# Substitutions in a minibinder designed against RpfG

The target was the cyclic di-GMP phosphodiesterase response regulator RpfG from Candidatus Heimdallarchaeota archaeon LC_3.

Target sequence: MHSMETKDLIDTTLKYTKNLDKKKILIVDDNEDQLLALKFLFTTYNKDKEYITFNSPEKAIKYLIRLKDEKYQEIMNEVDDIDIIISDYNMLPKNGLDFFKDLQKIDSSIPFILISSFLSDSIKNAAYELGVLDCIEKQVNIREMLNKIAFYIT

Starting binder sequence: SEKEKKKRKKKGMRLLKKFTKEVDEKMDGVPDDEMSKEEKEEIKKETKEFFELLAKFYINGMITEKRLINIMSITIKYKN

The predicted pose of the binder on its target:
Amino acid sequence: MHSMETKDLIDTTLKYTKNLDKKKILIVDDNEDQLLALKFLFTTYNKDKEYITFNSPEKAIKYLIRLKDEKYQEIMNEVDDIDIIISDYNMLPKNGLDFFKDLQKIDSSIPFILISSFLSDSIKNAAYELGVLDCIEKQVNIREMLNKIAFYIT
Amino acid sequence: SEKEKKKRKKKGMRLLKKFTKEVDEKMDGVPDDEMSKEEKEEIKKETKEFFELLAKFYINGMITEKRLINIMSITIKYKN
């Protein structure tokens, strides 16, 4: 028996995403307005993907831990892997690289991309050394962002 | 109150019209060899529907005016 909160989340997500056998993209950014706008834009420009959003690394990690629990997956009637994670860098109290490091403790196999309005060469170099696949500037148009993301999930 | 909701409705509809016009102008500026006219019209329609939903949230007090403007502005920033 599912909780009212879980069912409400599913119903809300279905309004903007249809989630049968689609590739699943997890987006983390502590700016809720940015998250909502990006989810809308990504869904509109690329309808064959599912976009799952969290406004903190902690919530994303809790979701990923629950997703790996086979009993929880059976309760939700879902057999889904996350195909890629896209994270903002500028988040508090943990930034996008702190999030990546914490994620590696749980699952090191999920492709991870940083997206930000501005990334210094120092941050990009550190990200690549840790295993981040790409660093994308938010100022590129939405089609370019989606093309870069699609490259890593095919 | 109903008076406050009526004020929000008037302002929400004005913001909706303004931002929908900005979306339409931006999408019309995309060259046809980058995006077909059919694609542009579908994106304009879906964006208007999204902005209408946001305006409804604002009118009903579920989000602030600041959030309404910010989400619409971010959405337009990434259009192309």

All structures and binding outcomes described here were computed, not measured.

## Methionine 62 to lysine

Changing the binder's methionine 62 to lysine improved predicted binding, and this variant became the running best. Neither side chain at this loop position made steady contact with the target. Elsewhere, binder Asn80 gained a hydrogen bond to target Tyr45, but the contacts did not explain how the substitution helped.

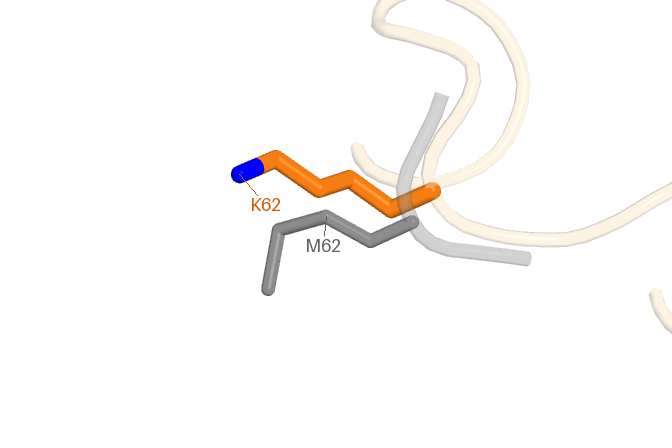
Methionine 62 to lysine, with the old side chain in gray and the new in orange; target residues, blue in the close-ups, are too distant to appear. Here and below, any dashes link polar atoms that lie close in one sampled model; only those that persist from model to model count as bonds in the text.

## Phenylalanine 50 to threonine

After phenylalanine 50 was changed to threonine, the binder showed a large loss in predicted affinity and could not be placed reliably on the target. Phe50, in the binder's second helix, had rested against target Leu36 and Phe40. Threonine was probably too small and polar to cover that hydrophobic patch.

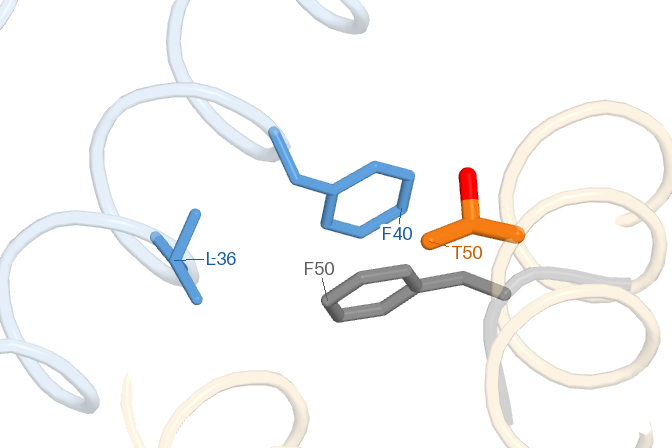
Phenylalanine 50 to threonine, beside target Leu36 and Phe40.

## Phenylalanine 50 to leucine and arginine 67 to glutamate

With these two substitutions, predicted binding dropped sharply, and no dependable complex emerged. Leucine offered less surface than the ring it replaced against target Leu36 and Phe40. Arg67, in the binder's third helix, had formed a salt bridge with target Asp33, which glutamate would be expected to repel. Either change could have been responsible.

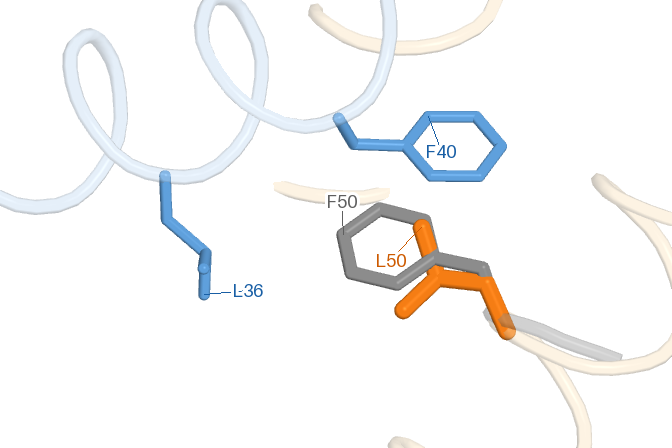
Phenylalanine 50 to leucine, overlaid on the earlier pose, with target Leu36 and Phe40.

## Asparagine 70 to histidine, threonine 75 to isoleucine, tyrosine 78 to glutamine and asparagine 80 to leucine

For this set of four, modelled binding worsened. Binder His70 preserved the hydrogen bond to target Asp33, and Ile75 added target Ala37 to its contacts with Phe40 and Leu41.

The losses lay nearer the binder's C-terminus. Tyr78 had hydrogen-bonded to target Gln34 and nestled among Leu38, Leu41, Ile142 and Met145, whereas glutamine only grazed the site. Binder Leu80 lacked the asparagine's hydrogen bonds to target Tyr45 and Asn141. These losses may have outweighed gains elsewhere, including a salt bridge from binder Glu34 to target Arg143.

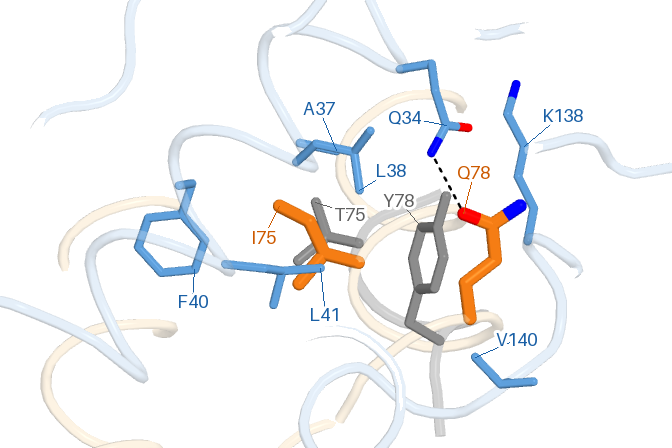
Tyrosine 78 to glutamine and threonine 75 to isoleucine, with target residues including Gln34, Leu38, Phe40 and Leu41.

## Isoleucine 71 to glutamate

Changing isoleucine 71 to glutamate greatly reduced predicted binding and left the binder's placement uncertain. Ile71, in the third helix, had lain against target Asp33 and Leu36. Glutamate presumably sacrificed hydrophobic contact while bringing a negative charge up to the aspartate.

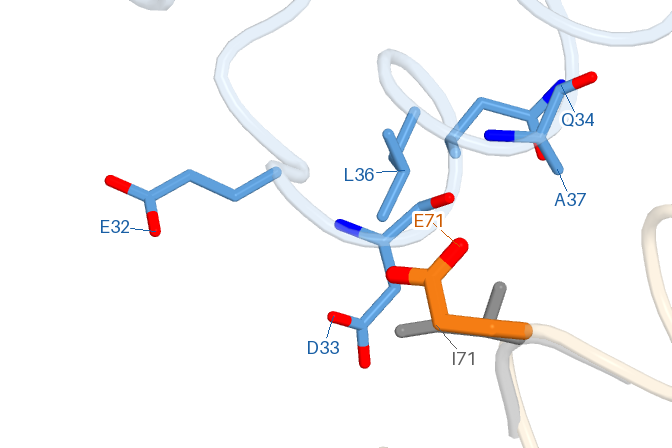
Isoleucine 71 to glutamate, overlaid on the earlier pose, with target Glu32, Asp33 and Leu36.

## Asparagine 80 to glycine

After asparagine 80 was changed to glycine, predicted affinity was about equal to that of the running best, which was retained. The binder's terminal asparagine had hydrogen-bonded to target Tyr45 and, through its backbone, to Asn141. Glycine used its backbone to bond with target Tyr45 and Arg143, suggesting that a side chain was dispensable here.

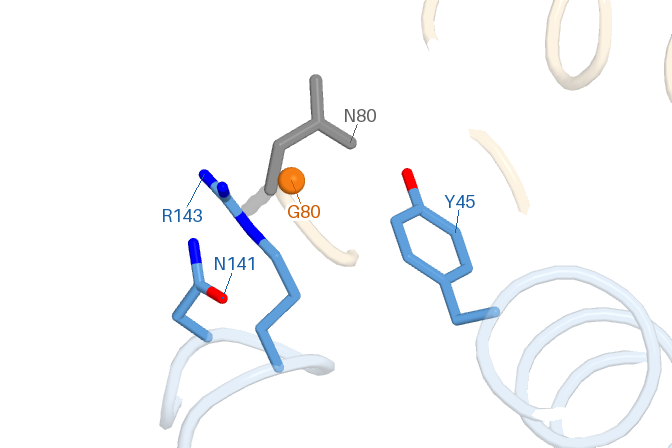
Asparagine 80 to glycine, with the old binder overlaid on the new pose near target Tyr45, Asn141 and Arg143.

## Glutamate 39 to arginine, glutamate 46 to lysine, asparagine 60 to aspartate and asparagine 80 to glycine

Given these substitutions, predicted binding rose, and all four were carried forward. In the binder's second helix, Arg39 exchanged the glutamate's salt bridge with target Arg143 for hydrogen bonds to the backbone of target Thr44 and Tyr45. Binder Glu34 paired with Arg143 instead, and binder Ile43 gained contact with Thr44.

Binder Lys46 still lay against target Thr44 but gave up a salt bridge with target Lys47, now close to both new positive charges. Binder Asp60 had no lasting contact, and Gly80 bonded to target Arg143 through its backbone. The new interactions may have offset the unfavorable charges, but no single substitution could be credited.

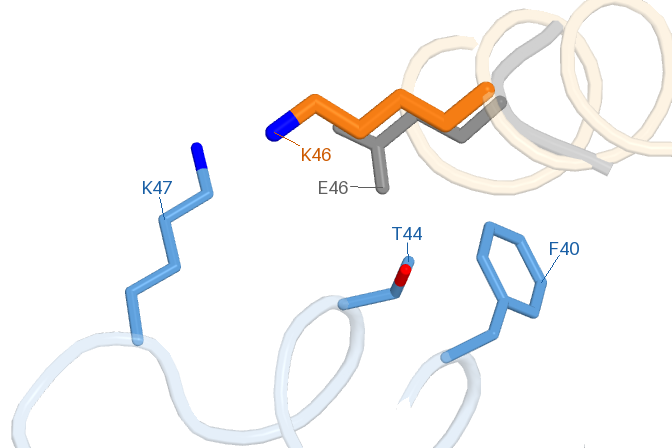
Glutamate 46 to lysine, with target Phe40, Thr44 and Lys47.

## Methionine 27 to isoleucine

In the case of methionine 27 to isoleucine, computed binding weakened. Both side chains, in the binder's first helix, only brushed target Tyr45, so the contacts offered no explanation.

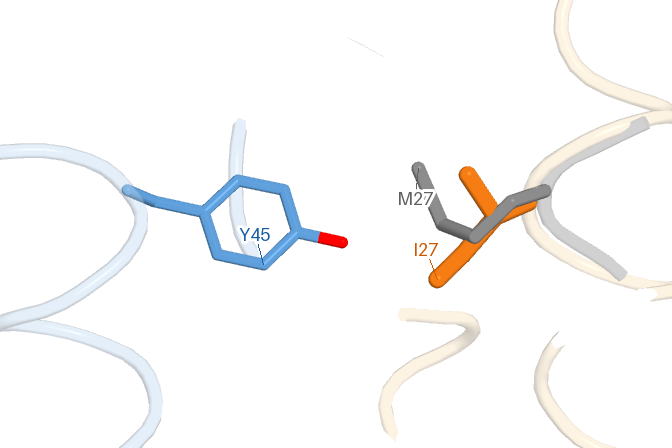
Methionine 27 to isoleucine, with the old binder overlaid on the new pose near target Tyr45.

## Isoleucine 43 to methionine, leucine 54 to valine, arginine 67 to lysine and threonine 75 to methionine

This combination severely reduced predicted binding and yielded no reliable complex. Binder Ile43 had fitted against target Thr44 and Tyr45, and binder Thr75 against Phe40 and Leu41; longer methionines may have crowded either site. Lys67 kept the charge that had paired with target Asp33, though with shorter reach, while binder Leu54 had only skimmed target Leu36. Their separate effects were unresolved.

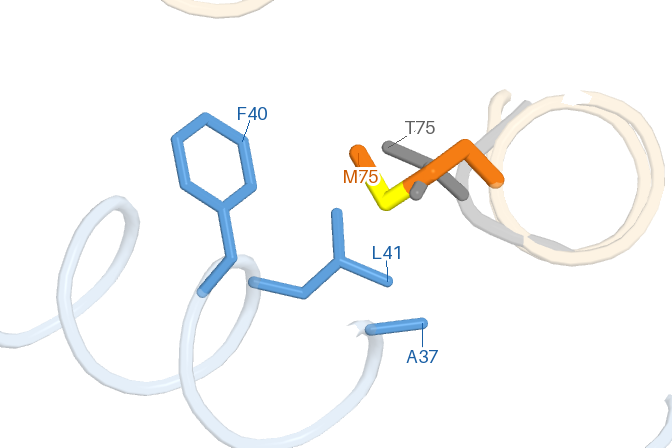
Threonine 75 to methionine, with target Ala37, Phe40 and Leu41.

## Isoleucine 43 to leucine

After isoleucine 43 was changed to leucine, the binder showed a large loss in modelled affinity. Leucine still met target Tyr45 but lost Thr44. Because the two side chains are isomers, this second-helix position appeared sensitive to shape as well as hydrophobicity, although one lost contact hardly accounted for so large an effect.

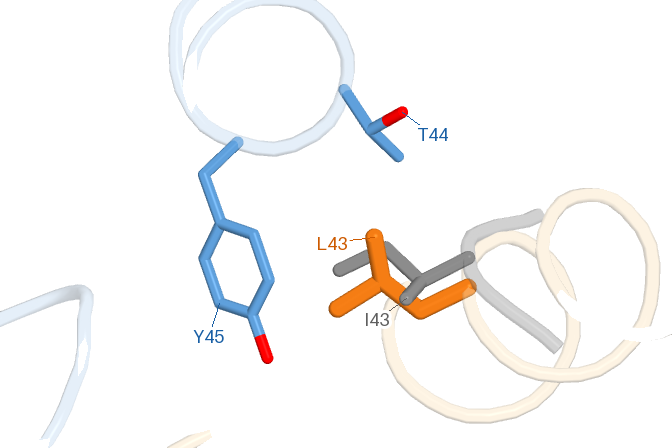
Isoleucine 43 to leucine, with target Thr44 and Tyr45.

## Glutamate 22 to methionine, methionine 27 to leucine, arginine 39 to lysine and lysine 77 to glutamine

With these changes, predicted binding fell. Binder Lys39 lost the arginine's hydrogen bonds to the backbone of target Thr44 and Tyr45, plausibly because lysine is shorter and has fewer donors. Binder Gln77 touched target Gln139 without the former hydrogen bond, and binder Tyr78 lost its bond to the backbone of target Lys138. Binder position 22 stayed clear of the target, and position 27 remained marginal. No single cause was isolated.

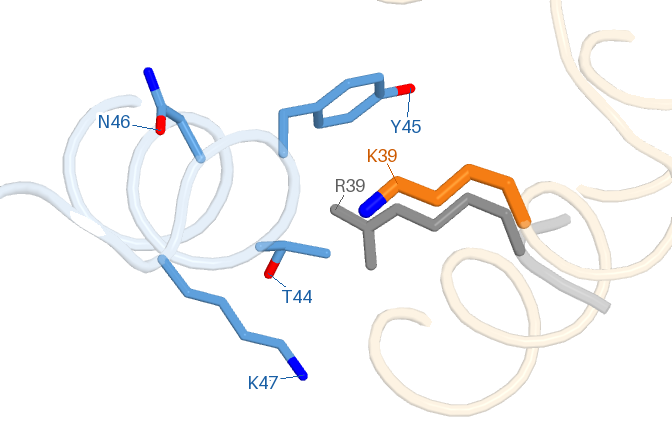
Arginine 39 to lysine, with target Thr44, Tyr45, Asn46 and Lys47.

## Lysine 46 to isoleucine, asparagine 70 to glutamine, lysine 77 to asparagine and tyrosine 78 to phenylalanine

For this variant, predicted binding worsened greatly, and its position on the target was uncertain. Binder Lys46 had contacted target Thr44, while Asn70, Lys77 and Tyr78 had hydrogen-bonded to target Asp33, Gln139 and Gln34, respectively. Changing side-chain lengths and removing the tyrosine hydroxyl could have disrupted several of these bonds at once.

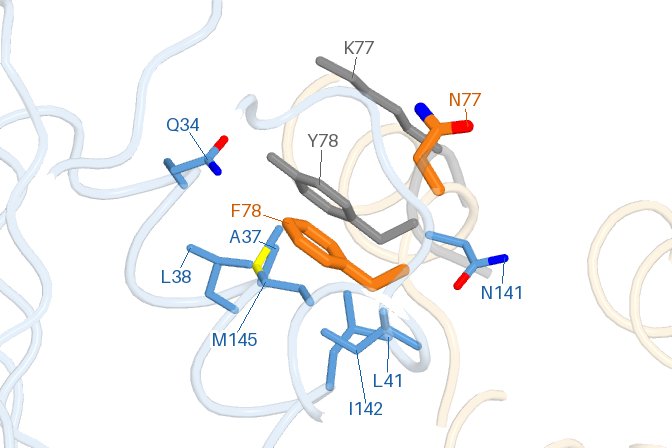
Tyrosine 78 to phenylalanine and lysine 77 to asparagine, overlaid on the earlier pose, with target residues including Gln34, Leu41 and Asn141.

## Phenylalanine 50 to methionine and tyrosine 78 to phenylalanine

Together, these substitutions greatly reduced computed binding. Binder Met50 reached target Phe40 but not Leu36, with which binder Ile71 also lost contact. Binder Phe78 kept the packing against target Leu38, Leu41, Lys138 and Met145 but lost the hydrogen bonds to Gln34 and the Lys138 backbone. Both the uncovered leucine and the missing hydroxyl may have contributed.

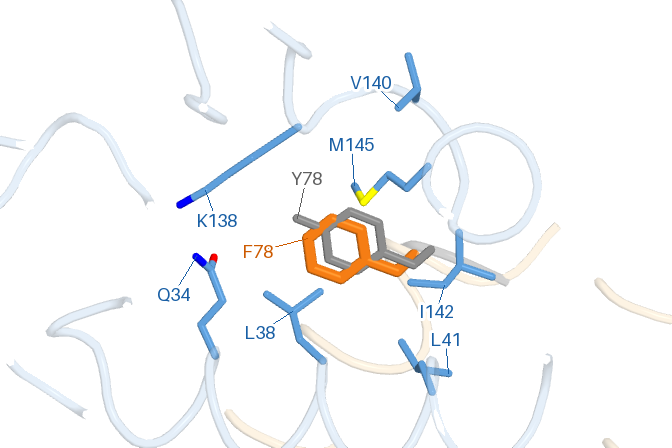
Tyrosine 78 to phenylalanine, with target residues including Gln34, Leu38, Leu41, Lys138 and Met145.

## Isoleucine 43 to valine and tyrosine 78 to isoleucine

After this pair of substitutions, predicted affinity was far below the running best, with no dependable binding mode. Valine shortened the binder side chain that had met target Thr44 and Tyr45. Isoleucine had neither the ring that had lain against target Leu38 and Met145 nor a group to bond with Gln34. Both sites were probably underfilled.

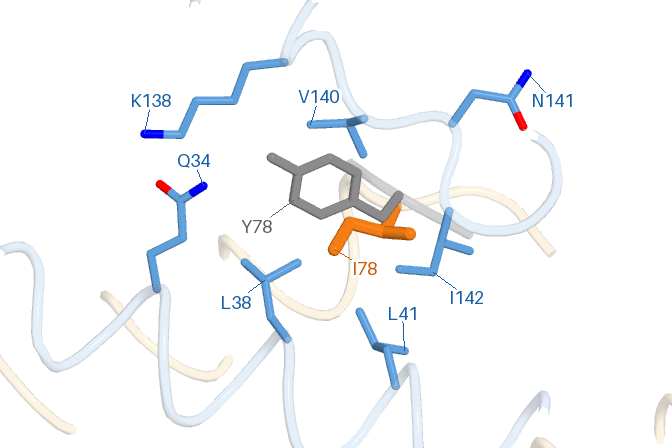
Tyrosine 78 to isoleucine, with target residues including Gln34, Leu38, Leu41 and Ile142.

## Glutamate 42 to aspartate, isoleucine 43 to phenylalanine, phenylalanine 50 to valine and glycine 80 to leucine

Given these four changes, predicted binding dropped steeply, and no trustworthy complex was obtained. Aspartate shortened the binder's salt-bridge partner for target Lys47, and leucine added bulk at the terminus that had bonded to target Arg143. Binder Phe43 may have been too large beside target Thr44 and Tyr45, and Val50 too small for Leu36 and Phe40. The effects could not be separated.

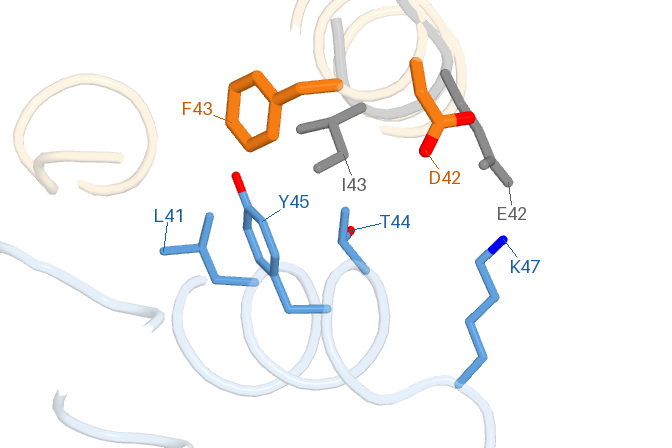
Isoleucine 43 to phenylalanine and glutamate 42 to aspartate, with target Leu41, Thr44, Tyr45 and Lys47.

## Asparagine 70 to glutamine

For asparagine 70 to glutamine alone, modelled binding was much worse, and the binder could not be positioned reliably. Asn70 had hydrogen-bonded to target Asp33, and the extra methylene probably carried the amide out of register. Histidine had preserved this bond earlier, consistent with a need for a donor at the proper distance.

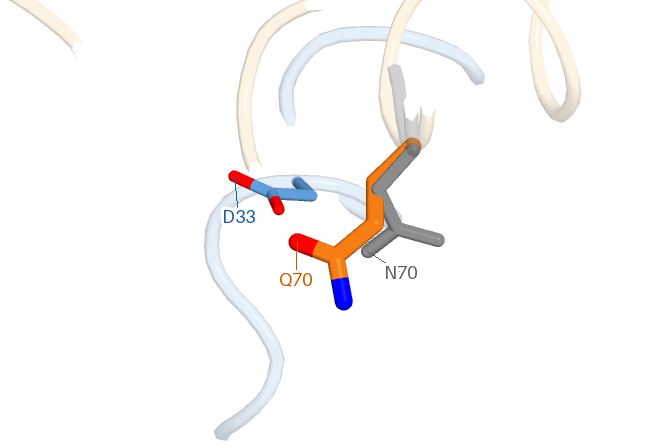
Asparagine 70 to glutamine, overlaid on the earlier pose, with target Asp33.

## Methionine 35 to isoleucine, glutamate 42 to asparagine, lysine 77 to proline and tyrosine 78 to phenylalanine

These substitutions sharply reduced predicted binding. Binder Ile35, in a loop, lost the methionine's contact with target Arg143, and Asn42 lost the salt bridge to target Lys47. The end of the third helix rearranged: binder Pro77 met target Tyr45 and Arg143 instead of Gln139, and Phe78 left the tyrosine's pocket for Arg143. Proline may have distorted the helix, but its effect was not isolated.

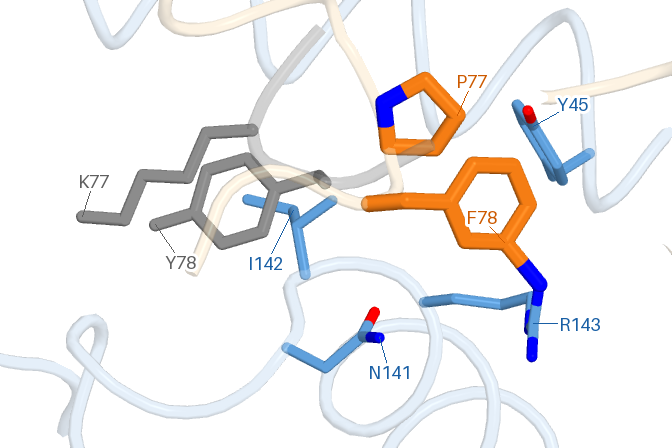
Tyrosine 78 to phenylalanine and lysine 77 to proline, with the old binder overlaid on the new pose near target Tyr45, Asn141, Ile142 and Arg143.

## Lysine 77 to glutamine and lysine 79 to leucine

After these two substitutions, the binder gained predicted affinity, and both were kept. Binder Gln77 hydrogen-bonded to the backbone of target Lys138 instead of to Gln139, while binder Tyr78 lost that backbone bond and gained packing against target Gln34. Binder Leu79 kept the lysine's contact with target Tyr45 but not Leu41. Binder Gly80 added a backbone bond to Tyr45, and Ile43 lost contact with target Thr44.

Removing two positive charges near target Lys138 and Arg143 may have helped, as may placing leucine against an aromatic ring. Gln77 had also appeared in a variant predicted to bind less well, so its own contribution remained uncertain.

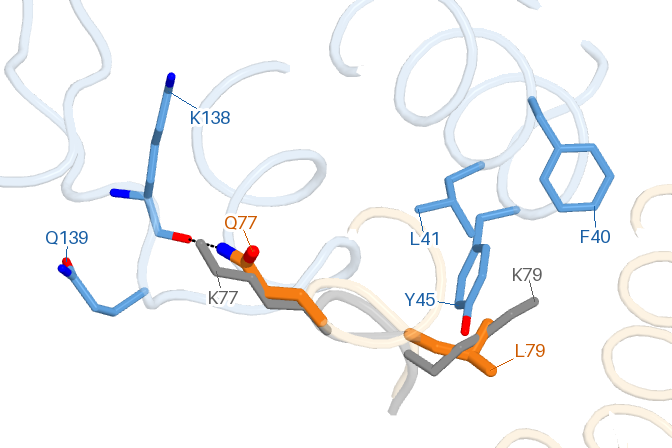
Lysine 79 to leucine and lysine 77 to glutamine, with target Leu41, Tyr45, Lys138 and Gln139.

## The resulting design

The last variant was the best overall, with a confidently modelled interface and far better predicted binding than the starting design. It carried Arg39, Lys46, Asp60, Lys62, Gln77, Leu79 and Gly80.

Final binder sequence: SEKEKKKRKKKGMRLLKKFTKEVDEKMDGVPDDEMSKERKEEIKKKTKEFFELLAKFYIDGKITEKRLINIMSITIQYLG

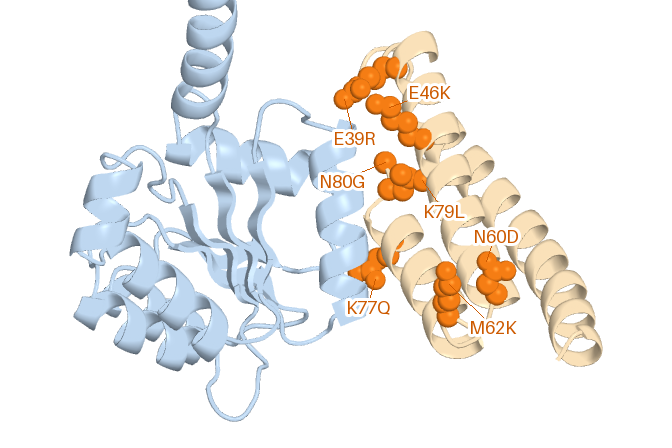
The final complex, with the target in pale blue, the binder in pale orange and side chains that differ from the start as orange spheres.

## What the predictions favored

The predictions favored close hydrophobic coverage of the target helix bearing Leu36, Phe40 and Tyr45. Binder Phe50 spanned Leu36 and Phe40, Ile71 covered Leu36 and Asp33, and Ile43 met Tyr45, with support from Thr47, Ile74 and Thr75. Binder Tyr78 combined a ring for target Leu38, Leu41 and Met145 with a hydroxyl for Gln34. Every variant replacing it had weaker predicted binding, although it was never changed alone.

Around this core, the preferred design met target Asp33 with a positive charge and a short hydrogen-bond donor, binder Arg67 and Asn70. It paired binder Glu34 with target Arg143, used Arg39 and Gln77 to reach the target's backbone, and ended with hydrophobic Leu79 and Gly80, whose backbone sufficed.

The predictions argued against smaller side chains at binder position 50, an acid at 71 and replacing Met27. They also disfavored two seemingly conservative substitutions, isoleucine 43 to leucine and asparagine 70 to glutamine, at positions where this target appeared to demand a particular shape and length.